Designing a minibinder against ferredoxin–NADP reductase

The target is ferredoxin–NADP reductase from Oenococcus oeni.

Target sequence: MDNEIFDIAIIGAGPAGLFAQFYAGLRELKTALIEATPRIGGQITALYPEKTILDVAGFLGISGRDLVNELKLQTDLVDSKTFLNSEVTNLKKIASHFEIEINHHASFLAKSVIIASGNGSFSPRKIDVPGSSEAEQSGMLTYLLPGLSEVADKDFAVVGGGNTAVDYAVELIDHDCHVSLIHRRDNFRAMESSVTKLKNSRRTNFLTPMKITGLSPKKEKLEIELQSVPDGAVKRVSVDRLIGGFGFTASSRTINQWEEFPEQFNQGFLTNEAQMTSIAGIFAIGDASIYPGKSDLIATAFGEAPTAINQAVNYFDPDRGGPQHSTSLNKKEVFKHDRIKSRYNS

Starting binder sequence: MEVVIRVEIREDGKKKEYYYFVDSLKELRLILELLLELLEWENPEEVEIRVRADDPELAREILERLREILRELGFRNVRIEVRGNEITLRAER

None of these binders has been made or tested, so every structure and every effect on binding is a prediction.

1. What happens when the binder takes L25P, K26E and R29E in its first helix and R65E in its second? Predicted affinity rises, and this becomes the working design. None of the original residues holds a steady contact with the target, and of the new ones only Glu26 does, resting against target Gln137. Farther along the first helix, binder Trp41 gains a hydrogen bond to target Asn69. Replacing three positive side chains with negative ones shifts the binder's charge considerably, and proline restricts the backbone near the start of the helix. Either could matter, but the substitutions arrive together and none can be credited alone.

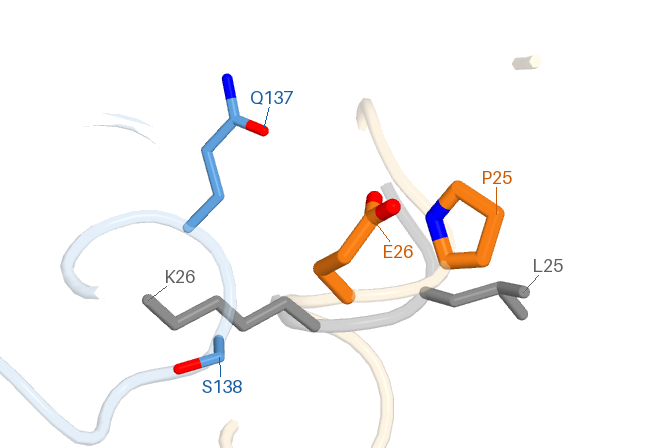
K26E and L25P near target Gln137 and Ser138, with the old binder laid onto the new pose, old side chains in gray, new ones in orange and target residues in blue. Dashes in these pictures mark polar contacts in a single prediction; the text counts only contacts that most of the models share.

2. How does the design fare with K16T and Y18Q in its second strand? Predicted affinity falls sharply, and both are dropped. Binder Lys16 forms a salt bridge with target Asp76 and a hydrogen bond with Thr75, whereas the shorter threonine only grazes them. Binder Tyr18 lies against target Thr82, which glutamine hardly reaches. This surface seems to suit a long positive side chain and a broad aromatic ring, though the step cannot tell which loss costs more.

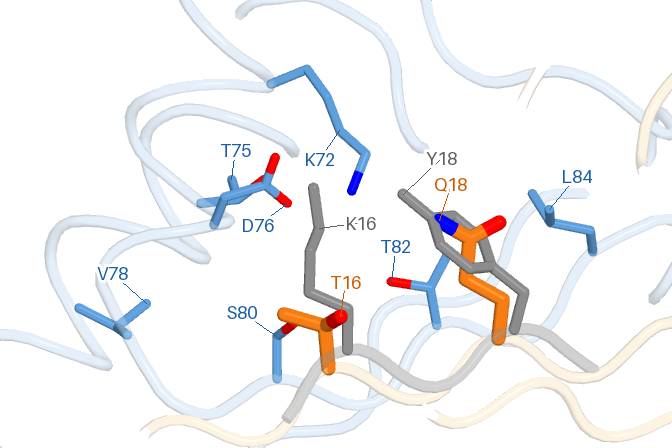
K16T and Y18Q with target Lys72, Thr75, Asp76, Val78, Ser80, Thr82 and Leu84.

3. What does E33Q, in the first helix, do on its own? It is predicted to be tolerated, with no clear gain, so the working design keeps Glu33. Glutamine has much the same size as glutamate but carries no charge. Neither makes a lasting contact with the target here, which may be why the exchange matters so little.

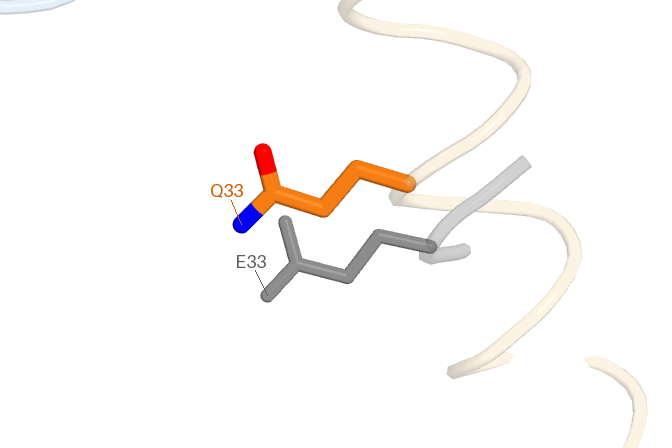
E33Q on the binder, with no target residue close enough to be drawn.

4. What follows from K14E, a charge reversal in the second strand? The substitution is disfavored by the calculation, and Lys14 stays. Both side chains lie against target Leu77 and Val78, but their charged partners differ. Lysine pairs with target Glu333, while glutamate pairs with target Lys332 and also comes close to the negative Asp79. Repulsion from that aspartate is a plausible cause, and a reason to check all the charges around a new salt bridge.

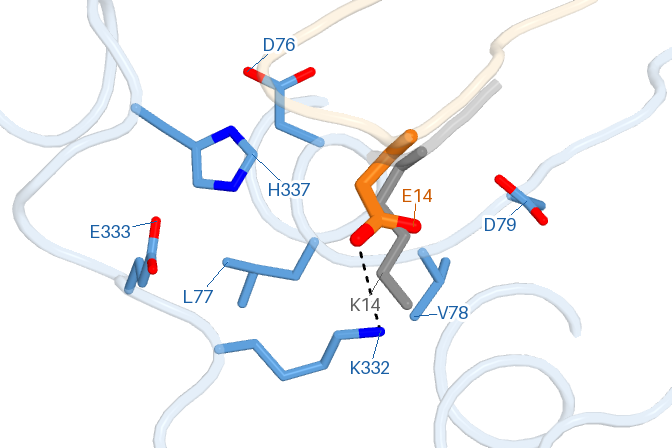
K14E among target Leu77, Val78, Asp79, Lys332 and Glu333.

5. What is the effect of pairing E11Y, in the first strand, with E33Q? The pair is predicted to boost binding, and both enter the working design. Binder Glu11 sits near a like charge, target Asp338. Tyrosine removes that repulsion, rests against target Asp76 and forms a hydrogen bond with Arg339. Binder Gln33 still has no steady partner. Since E33Q alone makes no clear difference in step 3, the gain probably comes from position 11, where a neutral ring replaces an acid among acidic target residues.

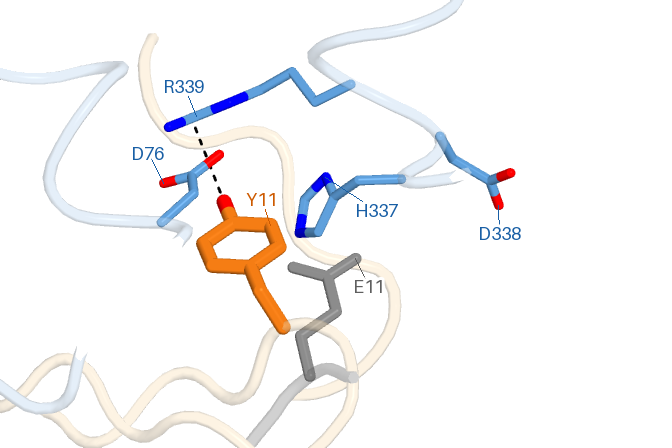
E11Y beside target Asp76, His337, Asp338 and Arg339.

6. How does the first helix respond to L34M? Predicted affinity is essentially unchanged, and Leu34 is retained. The branched leucine and the more flexible methionine both sit against target Pro38 and Arg39. Nearby, binder Leu30 picks up contact with target Pro38, while binder Trp41 loses a backbone hydrogen bond to target Arg339. Either hydrophobic side chain appears able to cover this patch.

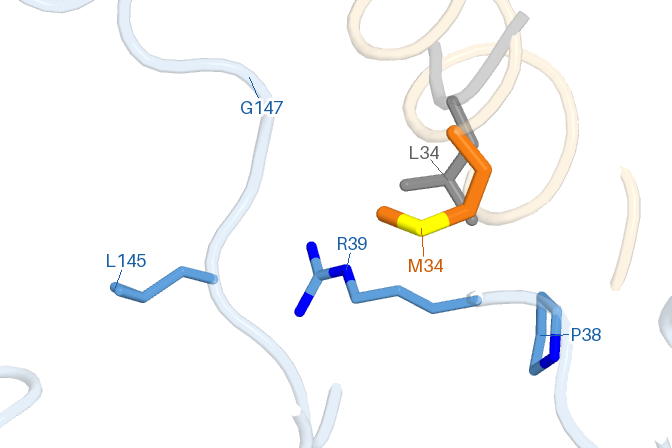
L34M with target Pro38, Arg39, Leu145 and Gly147.

7. What comes of making K14H, Y20N and F21P together in the second strand? The design ranks far lower, and none is kept. Binder His14 preserves the contacts with target Leu77 and Val78, and binder Asn20 still touches target Leu84. The larger change is at binder position 21, where phenylalanine lies against target Met1 and Phe83 and shares a backbone hydrogen bond with Leu84. Proline loses these, although it stays in contact with target Asn85. Because proline has no backbone NH to donate, it probably disrupts the pairing of binder and target strands, but the other two substitutions may share the cost.

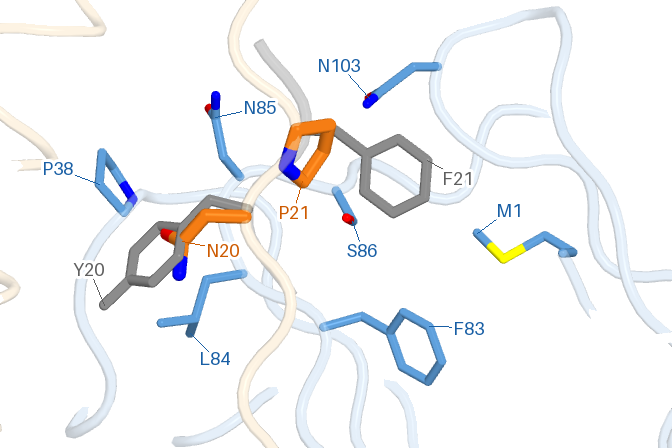
F21P and Y20N near target Met1, Pro38, Phe83, Leu84 and Asn85.

8. What does D12N do in the loop between the first two strands? The ranking hardly moves, so Asp12 stays. Aspartate only brushes target Glu333 and His337, while the neutral asparagine settles more closely against His337. Elsewhere, binder Arg6 gains a salt bridge with target Asp2, and binder Glu27 loses its hydrogen bond to target Asn85. The charge on this loop residue seems to count for little.

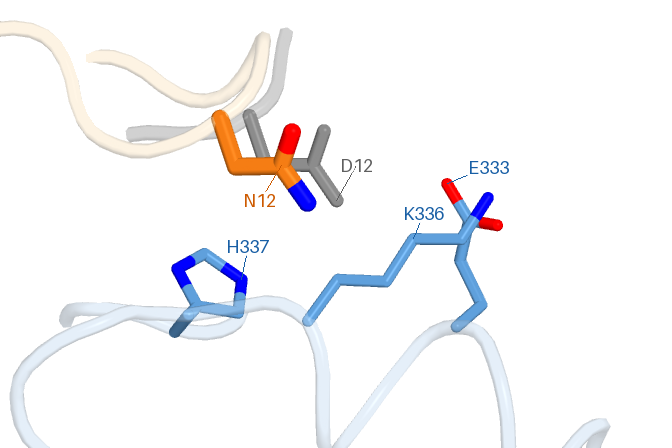
D12N next to target Glu333, Lys336 and His337.

9. What if D12N is combined with Q33E and with E2Y, near the binder's N terminus? The set is predicted to be tolerated but brings no advantage, and it is not adopted. Binder Tyr2 touches target His105 just as glutamate does, and binder Asn12 only skims target Glu333. The restored Glu33 now forms a salt bridge with target Arg241. However, binder Leu34 loses touch with target Arg39, and binder Trp41 gives up its hydrogen bond to target Asn69, so gains and losses may cancel.

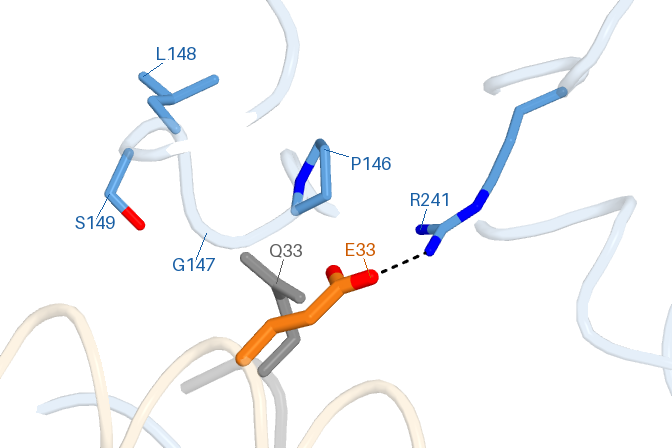
Q33E with target Pro146, Gly147, Leu148, Ser149 and Arg241.

10. How do Y11K, D12N and E29R perform together? Predicted affinity holds about level, and the working design is unchanged. Binder Lys11 lacks tyrosine's hydrogen bond to target Arg339, but it stays against target Asp76 and adds a salt bridge to it. Binder Arg29 reaches the backbone of target Ser138 with a hydrogen bond, where glutamate has no steady partner, and binder Asn12 remains on the fringe. The result suggests that position 11 can do without a ring, provided its side chain reaches Asp76 and is not negative.

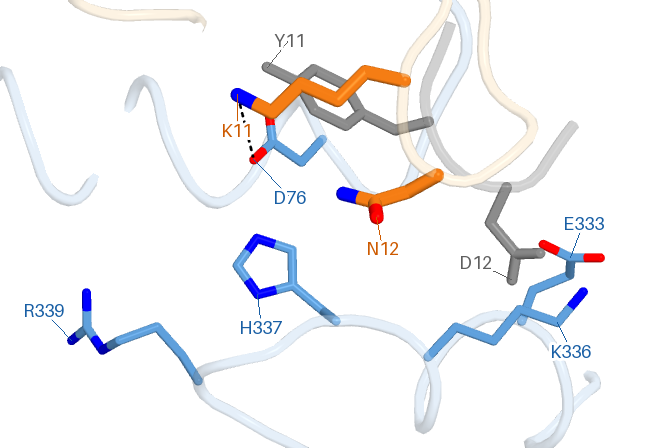
Y11K and D12N near target Asp76, Glu333, Lys336, His337 and Arg339.

11. What results from grouping D12N, E29R and Q33E? The design ranks slightly higher, and all three are carried forward. Binder Glu33 again forms a salt bridge with target Arg241, which neutral glutamine cannot do, and binder Glu40 gains a hydrogen bond to target Ser149. Binder Arg29, however, brings a like charge near Arg241, and binder Asn12 makes only glancing contact. The new polar contacts may explain the small gain, but the same salt bridge comes with no net benefit in step 9, so no single substitution earns the credit.

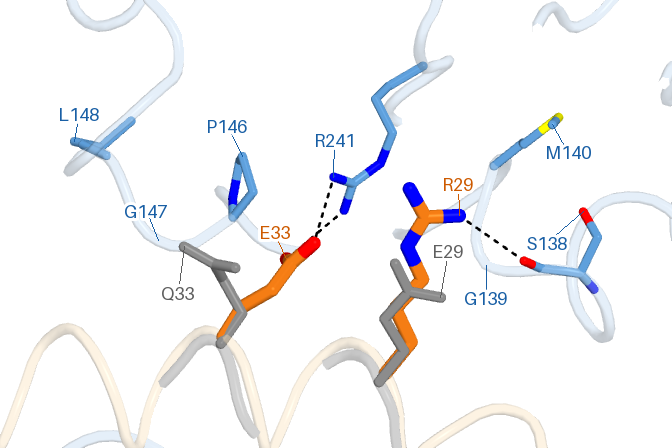
E29R and Q33E with target Ser138, Gly139, Met140, Pro146, Gly147, Leu148 and Arg241.

12. What does a larger ring, Y20W, do in the second strand? The calculation shows no clear preference, and Tyr20 remains. Tryptophan keeps tyrosine's contact with target Leu84 and extends to Pro38, touching it and donating a hydrogen bond to its backbone. Meanwhile, binder Asp23 loses its hydrogen bonds to target Asn103 and His105. The closer fit at one position may be offset by the looser fit nearby.

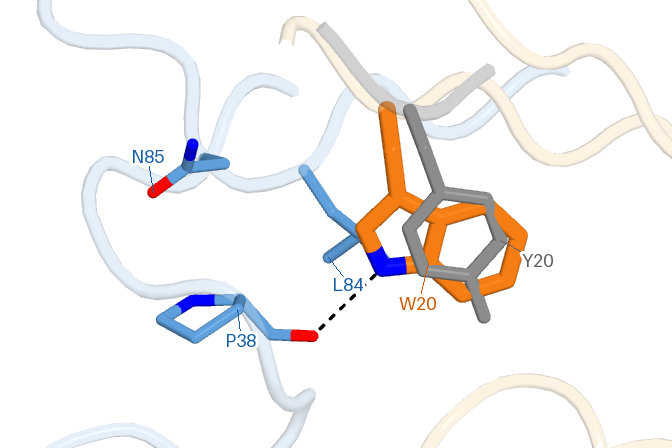
Y20W beside target Pro38, Leu84 and Asn85.

13. How does I31L, in the first helix, affect the design? It is predicted to diminish binding slightly, so Ile31 is kept. Both isomers touch target Asn85, and leucine also reaches Pro38. Elsewhere, binder Tyr18 loses contact with target Ile40, and binder Asp23 loses its hydrogen bond to target Asn103. Moving the side chain's branch point may shift how the binder sits, but the local contacts do not explain the decline.

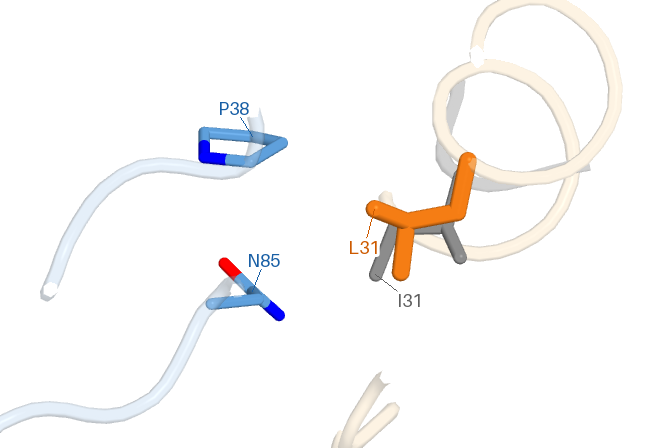
I31L with target Pro38 and Asn85.

14. What is the outcome of Y11K together with E26Y and E65R, in the first and second helices? The design ranks about the same, and the substitutions are not taken up. Binder Lys11 again trades tyrosine's contacts with target Arg339, and here His337, for a salt bridge with Asp76. Binder Tyr26 rests against target Gln137 as glutamate does, and binder Arg65 pairs with target Glu150, where Glu65 has no steady contact. These positions seem to accept quite different side chains, although opposing effects could be hidden in the group.

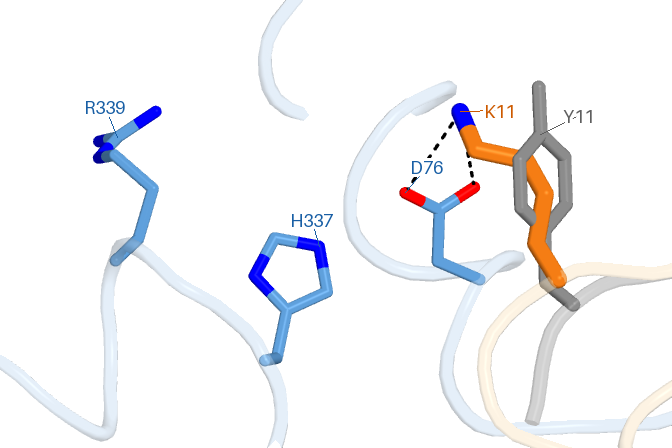
Y11K beside target Asp76, His337 and Arg339.

The best design overall is the working design from step 11, which ranks far higher than the start and has a confidently predicted interface. It carries E11Y, D12N, L25P, K26E and R65E, while positions 29 and 33 have returned to their original residues.

Final binder sequence: MEVVIRVEIRYNGKKKEYYYFVDSPEELRLILELLLELLEWENPEEVEIRVRADDPELAREILEELREILRELGFRNVRIEVRGNEITLRAER

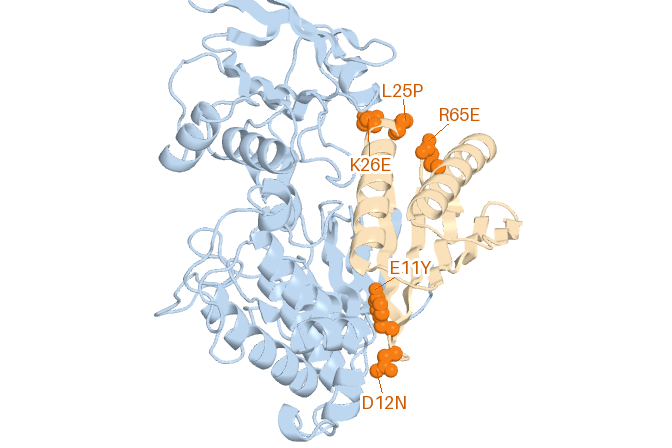
The whole final complex, with the target in pale blue, the binder in pale orange and the side chains that differ from the start as orange spheres.

The predictions favor a binder whose second strand pairs with target Ser80, Thr82 and Leu84 through the backbone of binder Lys15, Glu17, Tyr19 and Phe21. Along that strand they favor lysine at 14, beside target Leu77 and Val78, and lysine at 16, facing target Asp76. They also favor keeping aromatic rings at 18, 20 and 21, although the evidence for these and for Lys16 comes from grouped substitutions. At binder position 11 they prefer a non-acidic side chain that reaches target Asp76, such as tyrosine or, apparently, lysine.

In the binder's first helix, the calculation slightly prefers isoleucine to leucine at 31 and accepts leucine or methionine at 34. The best model also pairs binder Glu33 and Glu37 with target Arg241 and Arg39, respectively, and lays binder Trp41 against target Asn69, Lys72 and Leu73, though positions 37 and 41 are never varied. The predictions argue against acids at 11 and 14, and most strongly against sets of substitutions that shorten the second strand's contacting side chains or put proline into its paired backbone.